# Reading a nanobody interface on a barstar-like protein

The surface this nanobody covers is a stretch of helices and a neighbouring strand, with hydrophobic side chains bordered by charged ones. It belongs to a barstar (barnase inhibitor) domain-containing protein from a Flavobacteriales bacterium. No binder here has been made or tested, and all structures and binding effects are predictions.

Target sequence: MDSITVMLDGTDVPNLRLFFKEIVKELQFPRYTNNIQTFEEQINDLSWLNGDKVRISISNAKNFLIEEDQQIRKTILGILLAAMENDQASSPILVIVSKD

Starting nanobody: QVQLQESGGGLVQAGGSLRLSCAASGRTDSIYYMGWFRQAPGKEREFVAAILWLFDITKYVDSVKGRFTISRDNSKNTVYLEMNSLKPEDTAVYYCGAWLRFLSWRRLADGADYWGQGTQVTVSS

Numbering runs sequentially along each chain, without an antibody scheme. The binder's CDR1 meets target S98 and K99, just past the strand. CDR2 lies against helical residues A61, K62, R73, K74 and L77. CDR3 spans L81, M84 and E85 on a helix, D87 in a loop, and V95 to V97 on the strand.

Each step makes changes to the incumbent, the best design so far, which is initially the starting nanobody.

## 1. Y32F and F55I

Binder Y32, in CDR1, rests against target S98 and K99 and hydrogen-bonds to the K99 backbone. F55, in CDR2, lies on target R73 and L77.

With Y32F and F55I, predicted binding comes out far weaker than for the incumbent. The variant has no reliable modelled position on the target. Losing the tyrosine hydroxyl or the flat ring at 55 could each matter, but the pair cannot be separated.

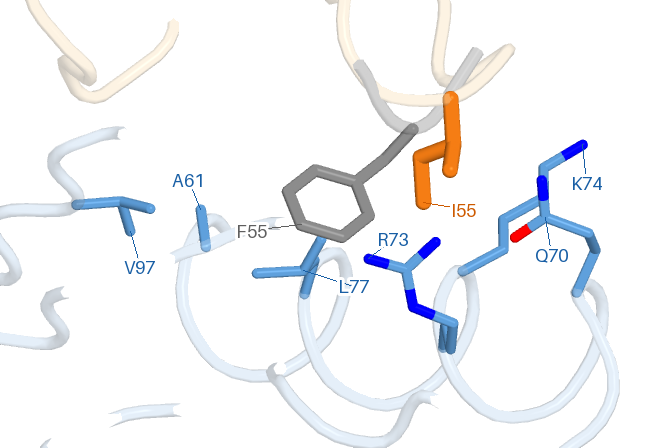
F55I near target R73, K74 and L77, with the old side chain gray, the new one orange and target residues blue. Only one of the repeated predictions is pictured each time, with dashes for its possible hydrogen bonds; the description keeps to bonds found in a majority of the models.

## 2. L103S

Binder L103, in CDR3, only grazes target L81.

L103S leaves the predicted hold on the target about as it was, and the incumbent stays. Serine brushes L81 and M84. The leucine probably buries too little surface for its loss to matter.

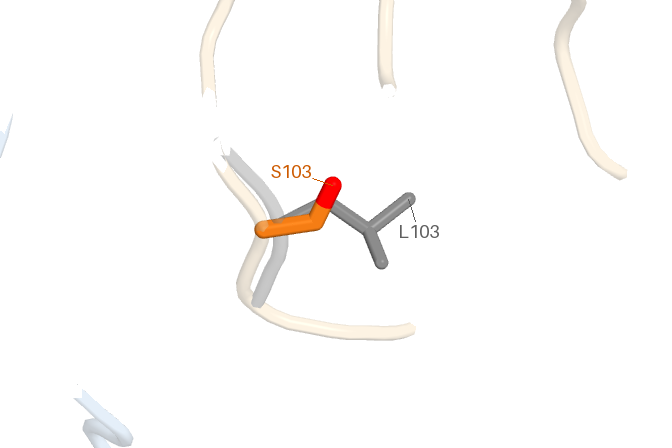
L103S, with no target residue near enough to draw.

## 3. W53L

Binder W53, in CDR2, makes no consistent contact with the target.

I'd call W53L a winner for predicted binding, and it joins the incumbent. Leucine makes no consistent contact either, so the contacts do not explain the gain. A smaller side chain may help the loop settle.

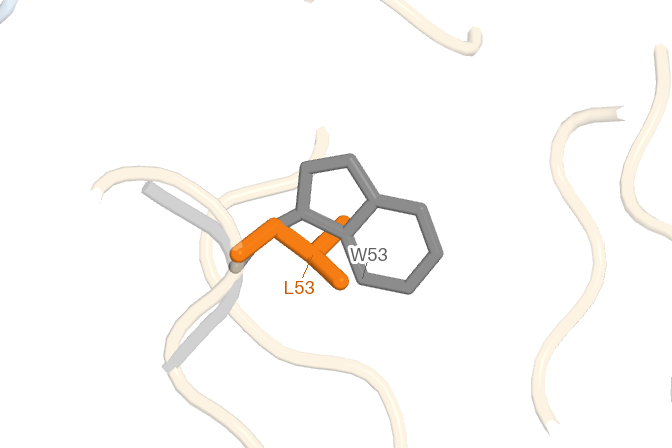
W53L, with no target residue within drawing range.

## 4. Y33A and I57V

Binder Y33, in CDR1, just reaches target L81, while I57, in CDR2, sits against target K74 and L77.

Judged against the incumbent, Y33A with I57V confers greatly diminished predicted binding. No dependable complex emerges. Alanine removes a whole ring and valine only a methyl group, so Y33A is the likelier cause, though neither is isolated.

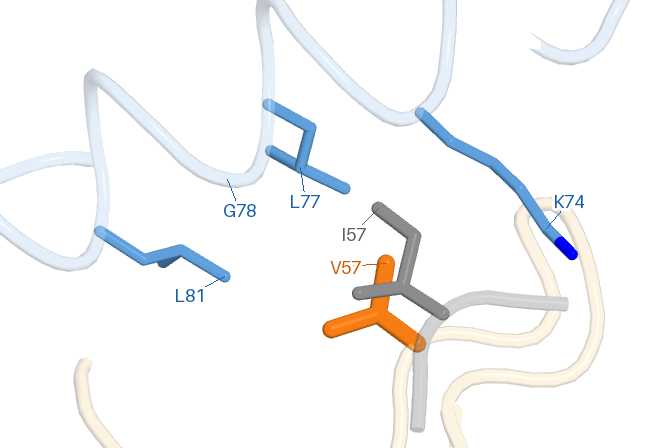
I57V beside target K74, L77, G78 and L81.

## 5. I57Q and F102S

Binder I57 covers target K74 and L77. F102, in CDR3, lies between target L81 on the helix and V95, I96 and V97 on the strand.

With I57Q and F102S, binding is predicted to be far weaker. The binder's placement becomes uncertain. Both changes put polar groups against largely hydrophobic surface, probably giving up favourable burial.

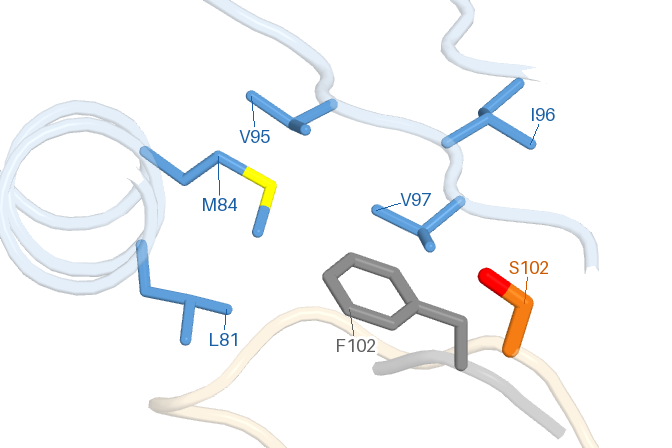
F102S among target L81, M84 and V95 to V97, with the variant laid onto the earlier design's pose.

## 6. Y32E

In the incumbent, binder Y32 leans on target K99.

Y32E leaves the modelled hold much looser. Glutamate hardly reaches K99. An acid beside a lysine looks attractive, but no salt bridge appears, and the ring's broad contact is probably worth more than an exposed opposite charge.

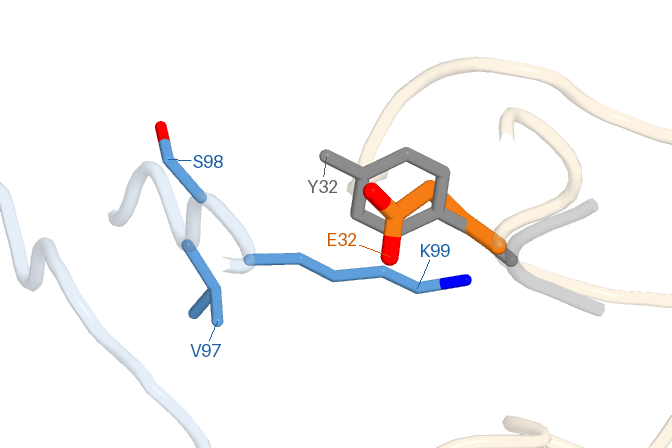
Y32E beside target V97, S98 and K99.

## 7. L52I

Binder L52, in CDR2, makes glancing contact with target L81.

I'd call L52I a loser for predicted binding. Isoleucine makes the same marginal contact, so the interface offers no explanation. Branching closer to the backbone may disturb the loop.

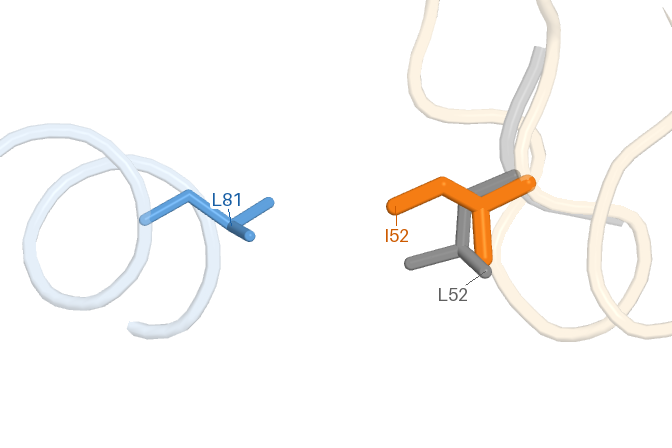
L52I near target L81.

## 8. Y33L and F102P

Binder Y33 skims target L81, and F102 bridges L81 and strand residues V95 to V97.

Against the incumbent, Y33L with F102P confers sharply reduced predicted binding. L33 has no lasting contact, and P102 meets only I96 and S98. Target E85 loses its contact with binder S104 and its hydrogen bonds to the W105 and R106 backbones. It gains a salt bridge with binder K59 and a different hydrogen bond with W105, evidently without compensating. Proline may reshape CDR3, although Y33L could contribute.

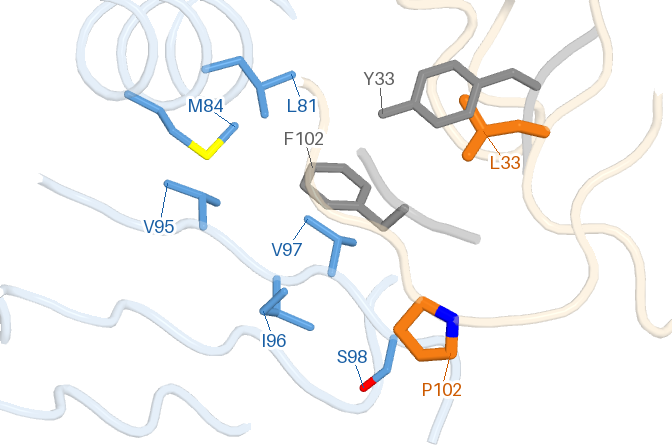
F102P and Y33L with target L81, M84 and V95 to S98.

## 9. F55L and F102N

Binder F55 rests on target R73 and L77, and F102 on L81 and V95 to V97.

With F55L and F102N, computed binding comes out far weaker. The model finds no convincing arrangement for the complex. Leucine keeps hydrophobicity but loses the flat face, while asparagine brings an amide to a nonpolar patch. Either could be responsible.

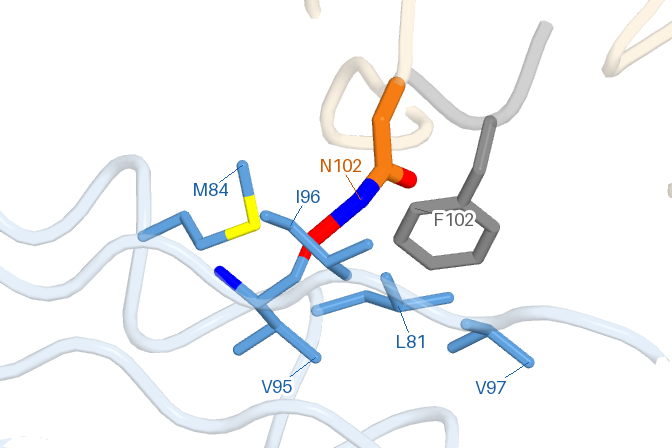
F102N among target L81, M84 and V95 to V97.

## 10. L103S with W53L in place

This change returns on the incumbent carrying W53L, where binder L103 still only skirts target L81.

L103S leaves the predicted hold essentially unchanged and is not kept. Serine lightly meets L81 and M84, and binder I57 picks up contact with L81. Position 103 again looks peripheral.

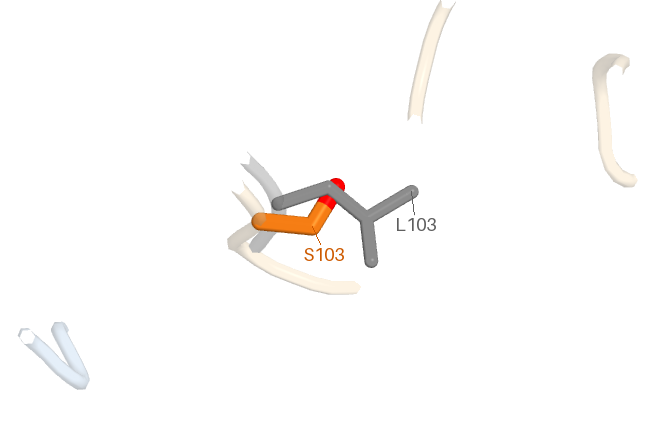
L103S, with no target residue close enough to show.

## 11. R106K

Binder R106, in CDR3, forms a salt bridge with target D87 and lies against E85. It hydrogen-bonds to E85 through its own backbone and also bonds to the E85 backbone.

I'd call R106K a loser for modelled binding. Lysine retains everything except the hydrogen bond to the E85 backbone. Charge alone seems insufficient, since arginine's branched guanidinium group can serve several partners at once.

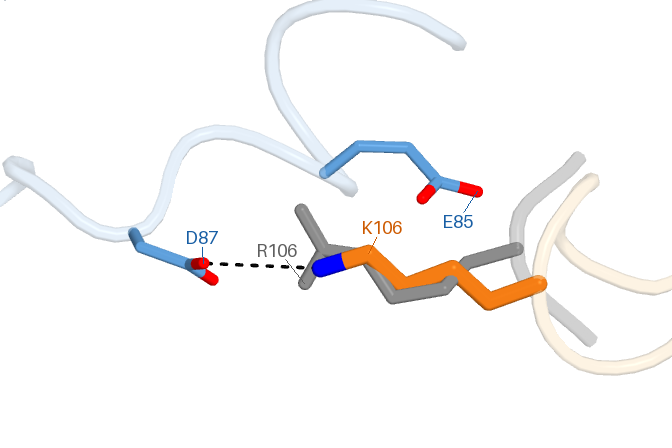
R106K beside target E85 and D87.

## 12. F102D

Binder F102 covers the hydrophobic patch of target L81, V95, I96 and V97.

Judged against the incumbent, F102D confers far poorer predicted binding. Aspartate hydrogen-bonds to the V97 backbone and touches V97 and S98, abandoning the rest of the patch. Binder K59 gains a salt bridge with target E85, and R106 a hydrogen bond to the M84 backbone. However, the S104 contact and the W105 and R106 backbone bonds to E85 vanish, as in step 8. This single change suggests that the phenyl ring both buries hydrophobic surface and holds CDR3 in register.

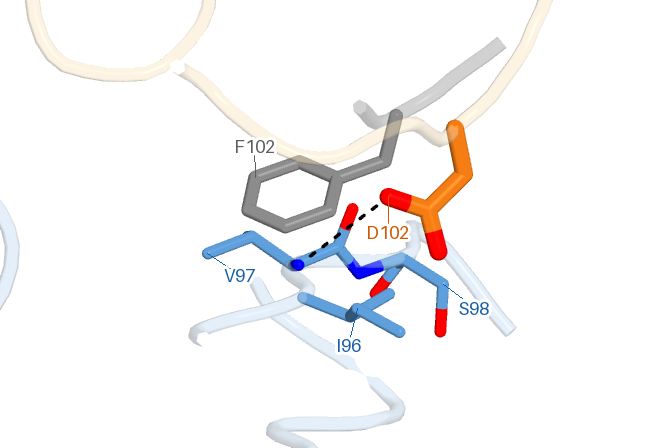
F102D near target I96, V97 and S98, with the old binder laid onto the new pose.

## 13. Y33M and I57E

Binder Y33 lies at the fringe of target L81, and I57 against K74 and L77.

With Y33M and I57E, expected binding is far weaker. The binder cannot be placed with confidence. Glutamate might pair with K74, but it would also put charge beside L77. Losing the ring at 33 is another possible cause.

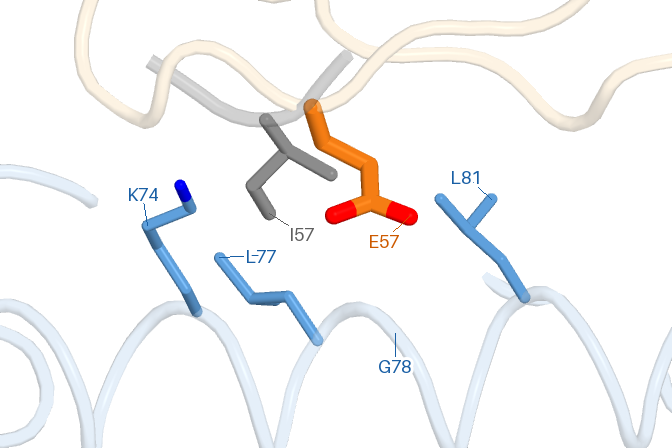
I57E beside target K74, L77, G78 and L81.

## 14. F55W and I57W

Binder F55 and I57 share target L77, with F55 also meeting R73 and I57 meeting K74.

F55W with I57W leaves the predicted hold far looser. No trustworthy binding mode results. Two bulky indoles probably overcrowd this face of the helix, although neither is tried alone.

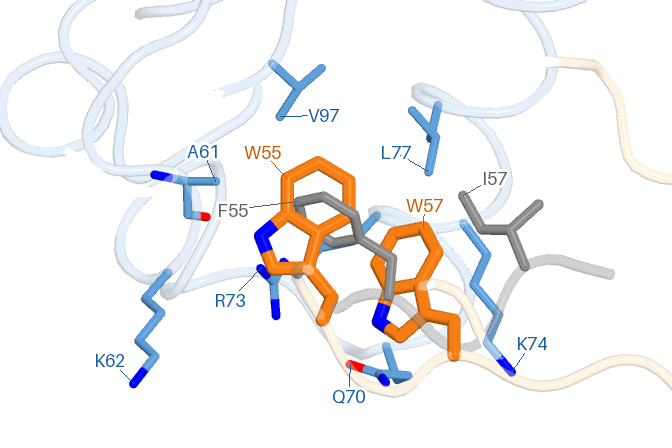
F55W and I57W near target A61, R73, K74 and L77.

## 15. I57V and R101K

Binder I57 contacts target K74 and L77, while R101, in CDR3, has no persistent target partner.

I'd call I57V with R101K a winner by a wide margin for predicted binding, and both join the incumbent. V57 keeps K74 and L77 and adds G78 and L81, while K101 stays out of steady contact. The binder's L54 backbone gains a hydrogen bond to target Q70, and F55 reaches F64.

Valine may let CDR2 sit closer to the helix, though the credit belongs to the pair. Its presence here also strengthens the suspicion against Y33A in step 4.

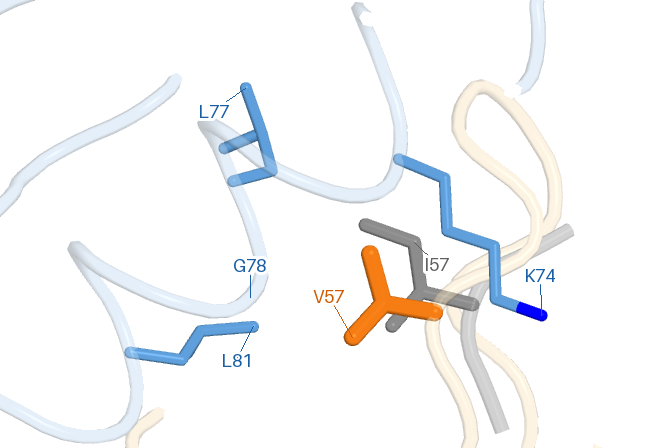
I57V against target K74, L77, G78 and L81.

## 16. F55H

Binder F55 now nestles among target A61, F64, R73 and L77.

Against the incumbent, F55H confers much diminished predicted binding. The complex loses any well-defined geometry. Histidine is aromatic but smaller and more polar, and probably suits this mostly hydrophobic pocket poorly.

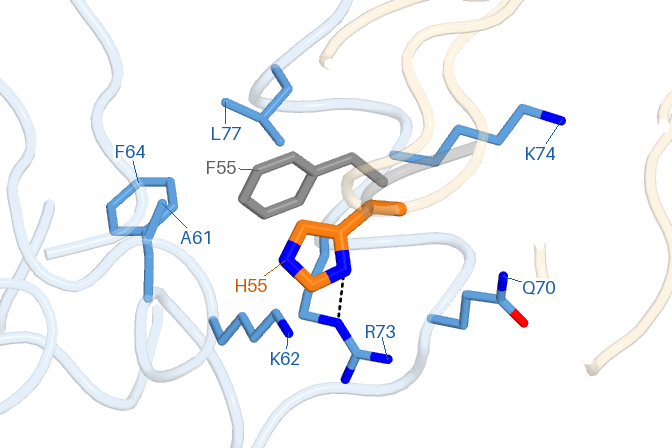
F55H among target A61, F64, R73 and L77.

## 17. D29I and D56S

The backbone of binder D29, in CDR1, hydrogen-bonds to target K99. D56, in CDR2, hydrogen-bonds to target Q70.

With D29I and D56S, predicted binding comes out weaker. I29 preserves the backbone bond, but S56 loses Q70 and only brushes K74. The L54 bond to Q70 and the V57 contact with G78 also disappear. The losses cluster in CDR2, which points toward D56S without proving it.

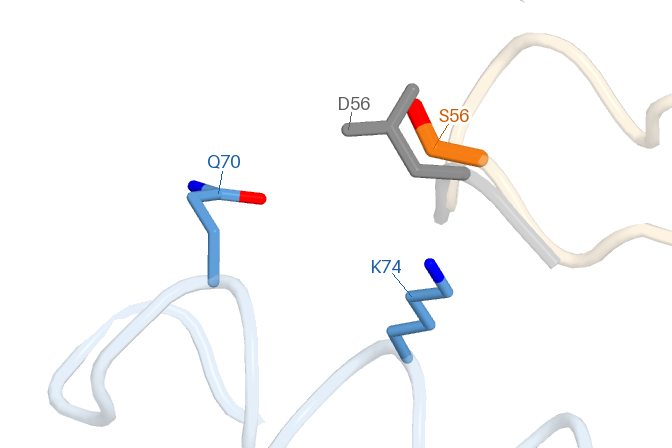
D56S near target Q70 and K74.

## 18. I31Y and F102Y

Binder I31, in CDR1, hydrogen-bonds through its backbone to target K99. F102 lies on target L81, M84 and V95 to V97.

I31Y with F102Y leaves the computed hold far looser. Both tyrosines keep the old contacts, yet binder Y32 loses S98 and its bond to the K99 backbone, and L54 loses its bond to Q70. Added bulk at 31 may displace CDR1, or the hydroxyl at 102 may be costly to bury.

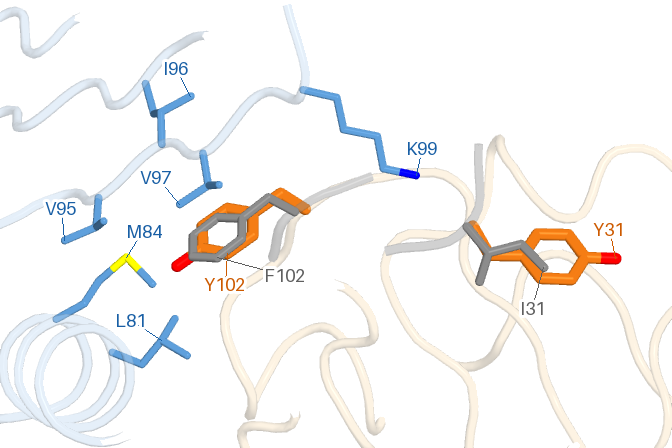
F102Y and I31Y with target L81, M84, V95 to V97 and K99.

## The best design

The overall best is the design from step 15, carrying W53L, I57V and R101K. Its modelled interface is confident, and its predicted binding is far better than that of the start.

Final nanobody: QVQLQESGGGLVQAGGSLRLSCAASGRTDSIYYMGWFRQAPGKEREFVAAILLLFDVTKYVDSVKGRFTISRDNSKNTVYLEMNSLKPEDTAVYYCGAWLKFLSWRRLADGADYWGQGTQVTVSS

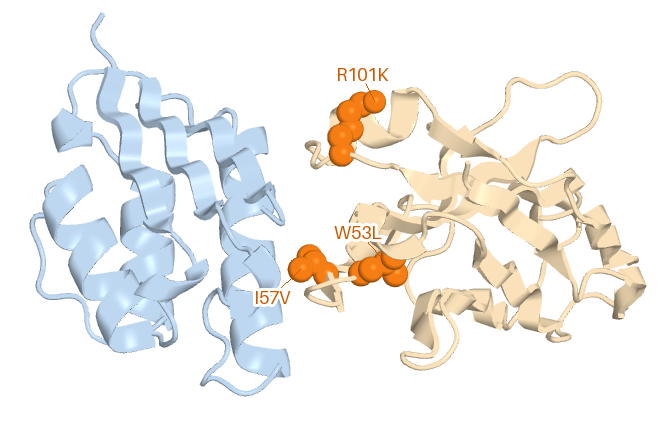
The whole final complex, with the target pale blue, the binder pale orange and side chains that differ from the start as orange spheres.

## What this target wants

The predictions favor two phenylalanine anchors. Binder F55 fills the pocket of target A61, F64, R73 and L77, and F102 covers L81, M84 and V95 to V97. Between them, a compact hydrophobic residue at binder 57 suits the helix around G78, with valine doing best in the company of K101.

Around this core, they favor binder Y32 against target S98 and K99, D56 bonding to Q70, and R106 engaging E85 and D87, with S104 and W105 held against E85. Away from firm contact, they prefer leucine at binder 52 and 53 and accept leucine or serine at 103. Y33 is prudent to keep, although it is never changed alone.

They argue against polar or charged replacements at the anchors, paired bulky rings at 55 and 57, and trading an aromatic contact for a hoped-for salt bridge.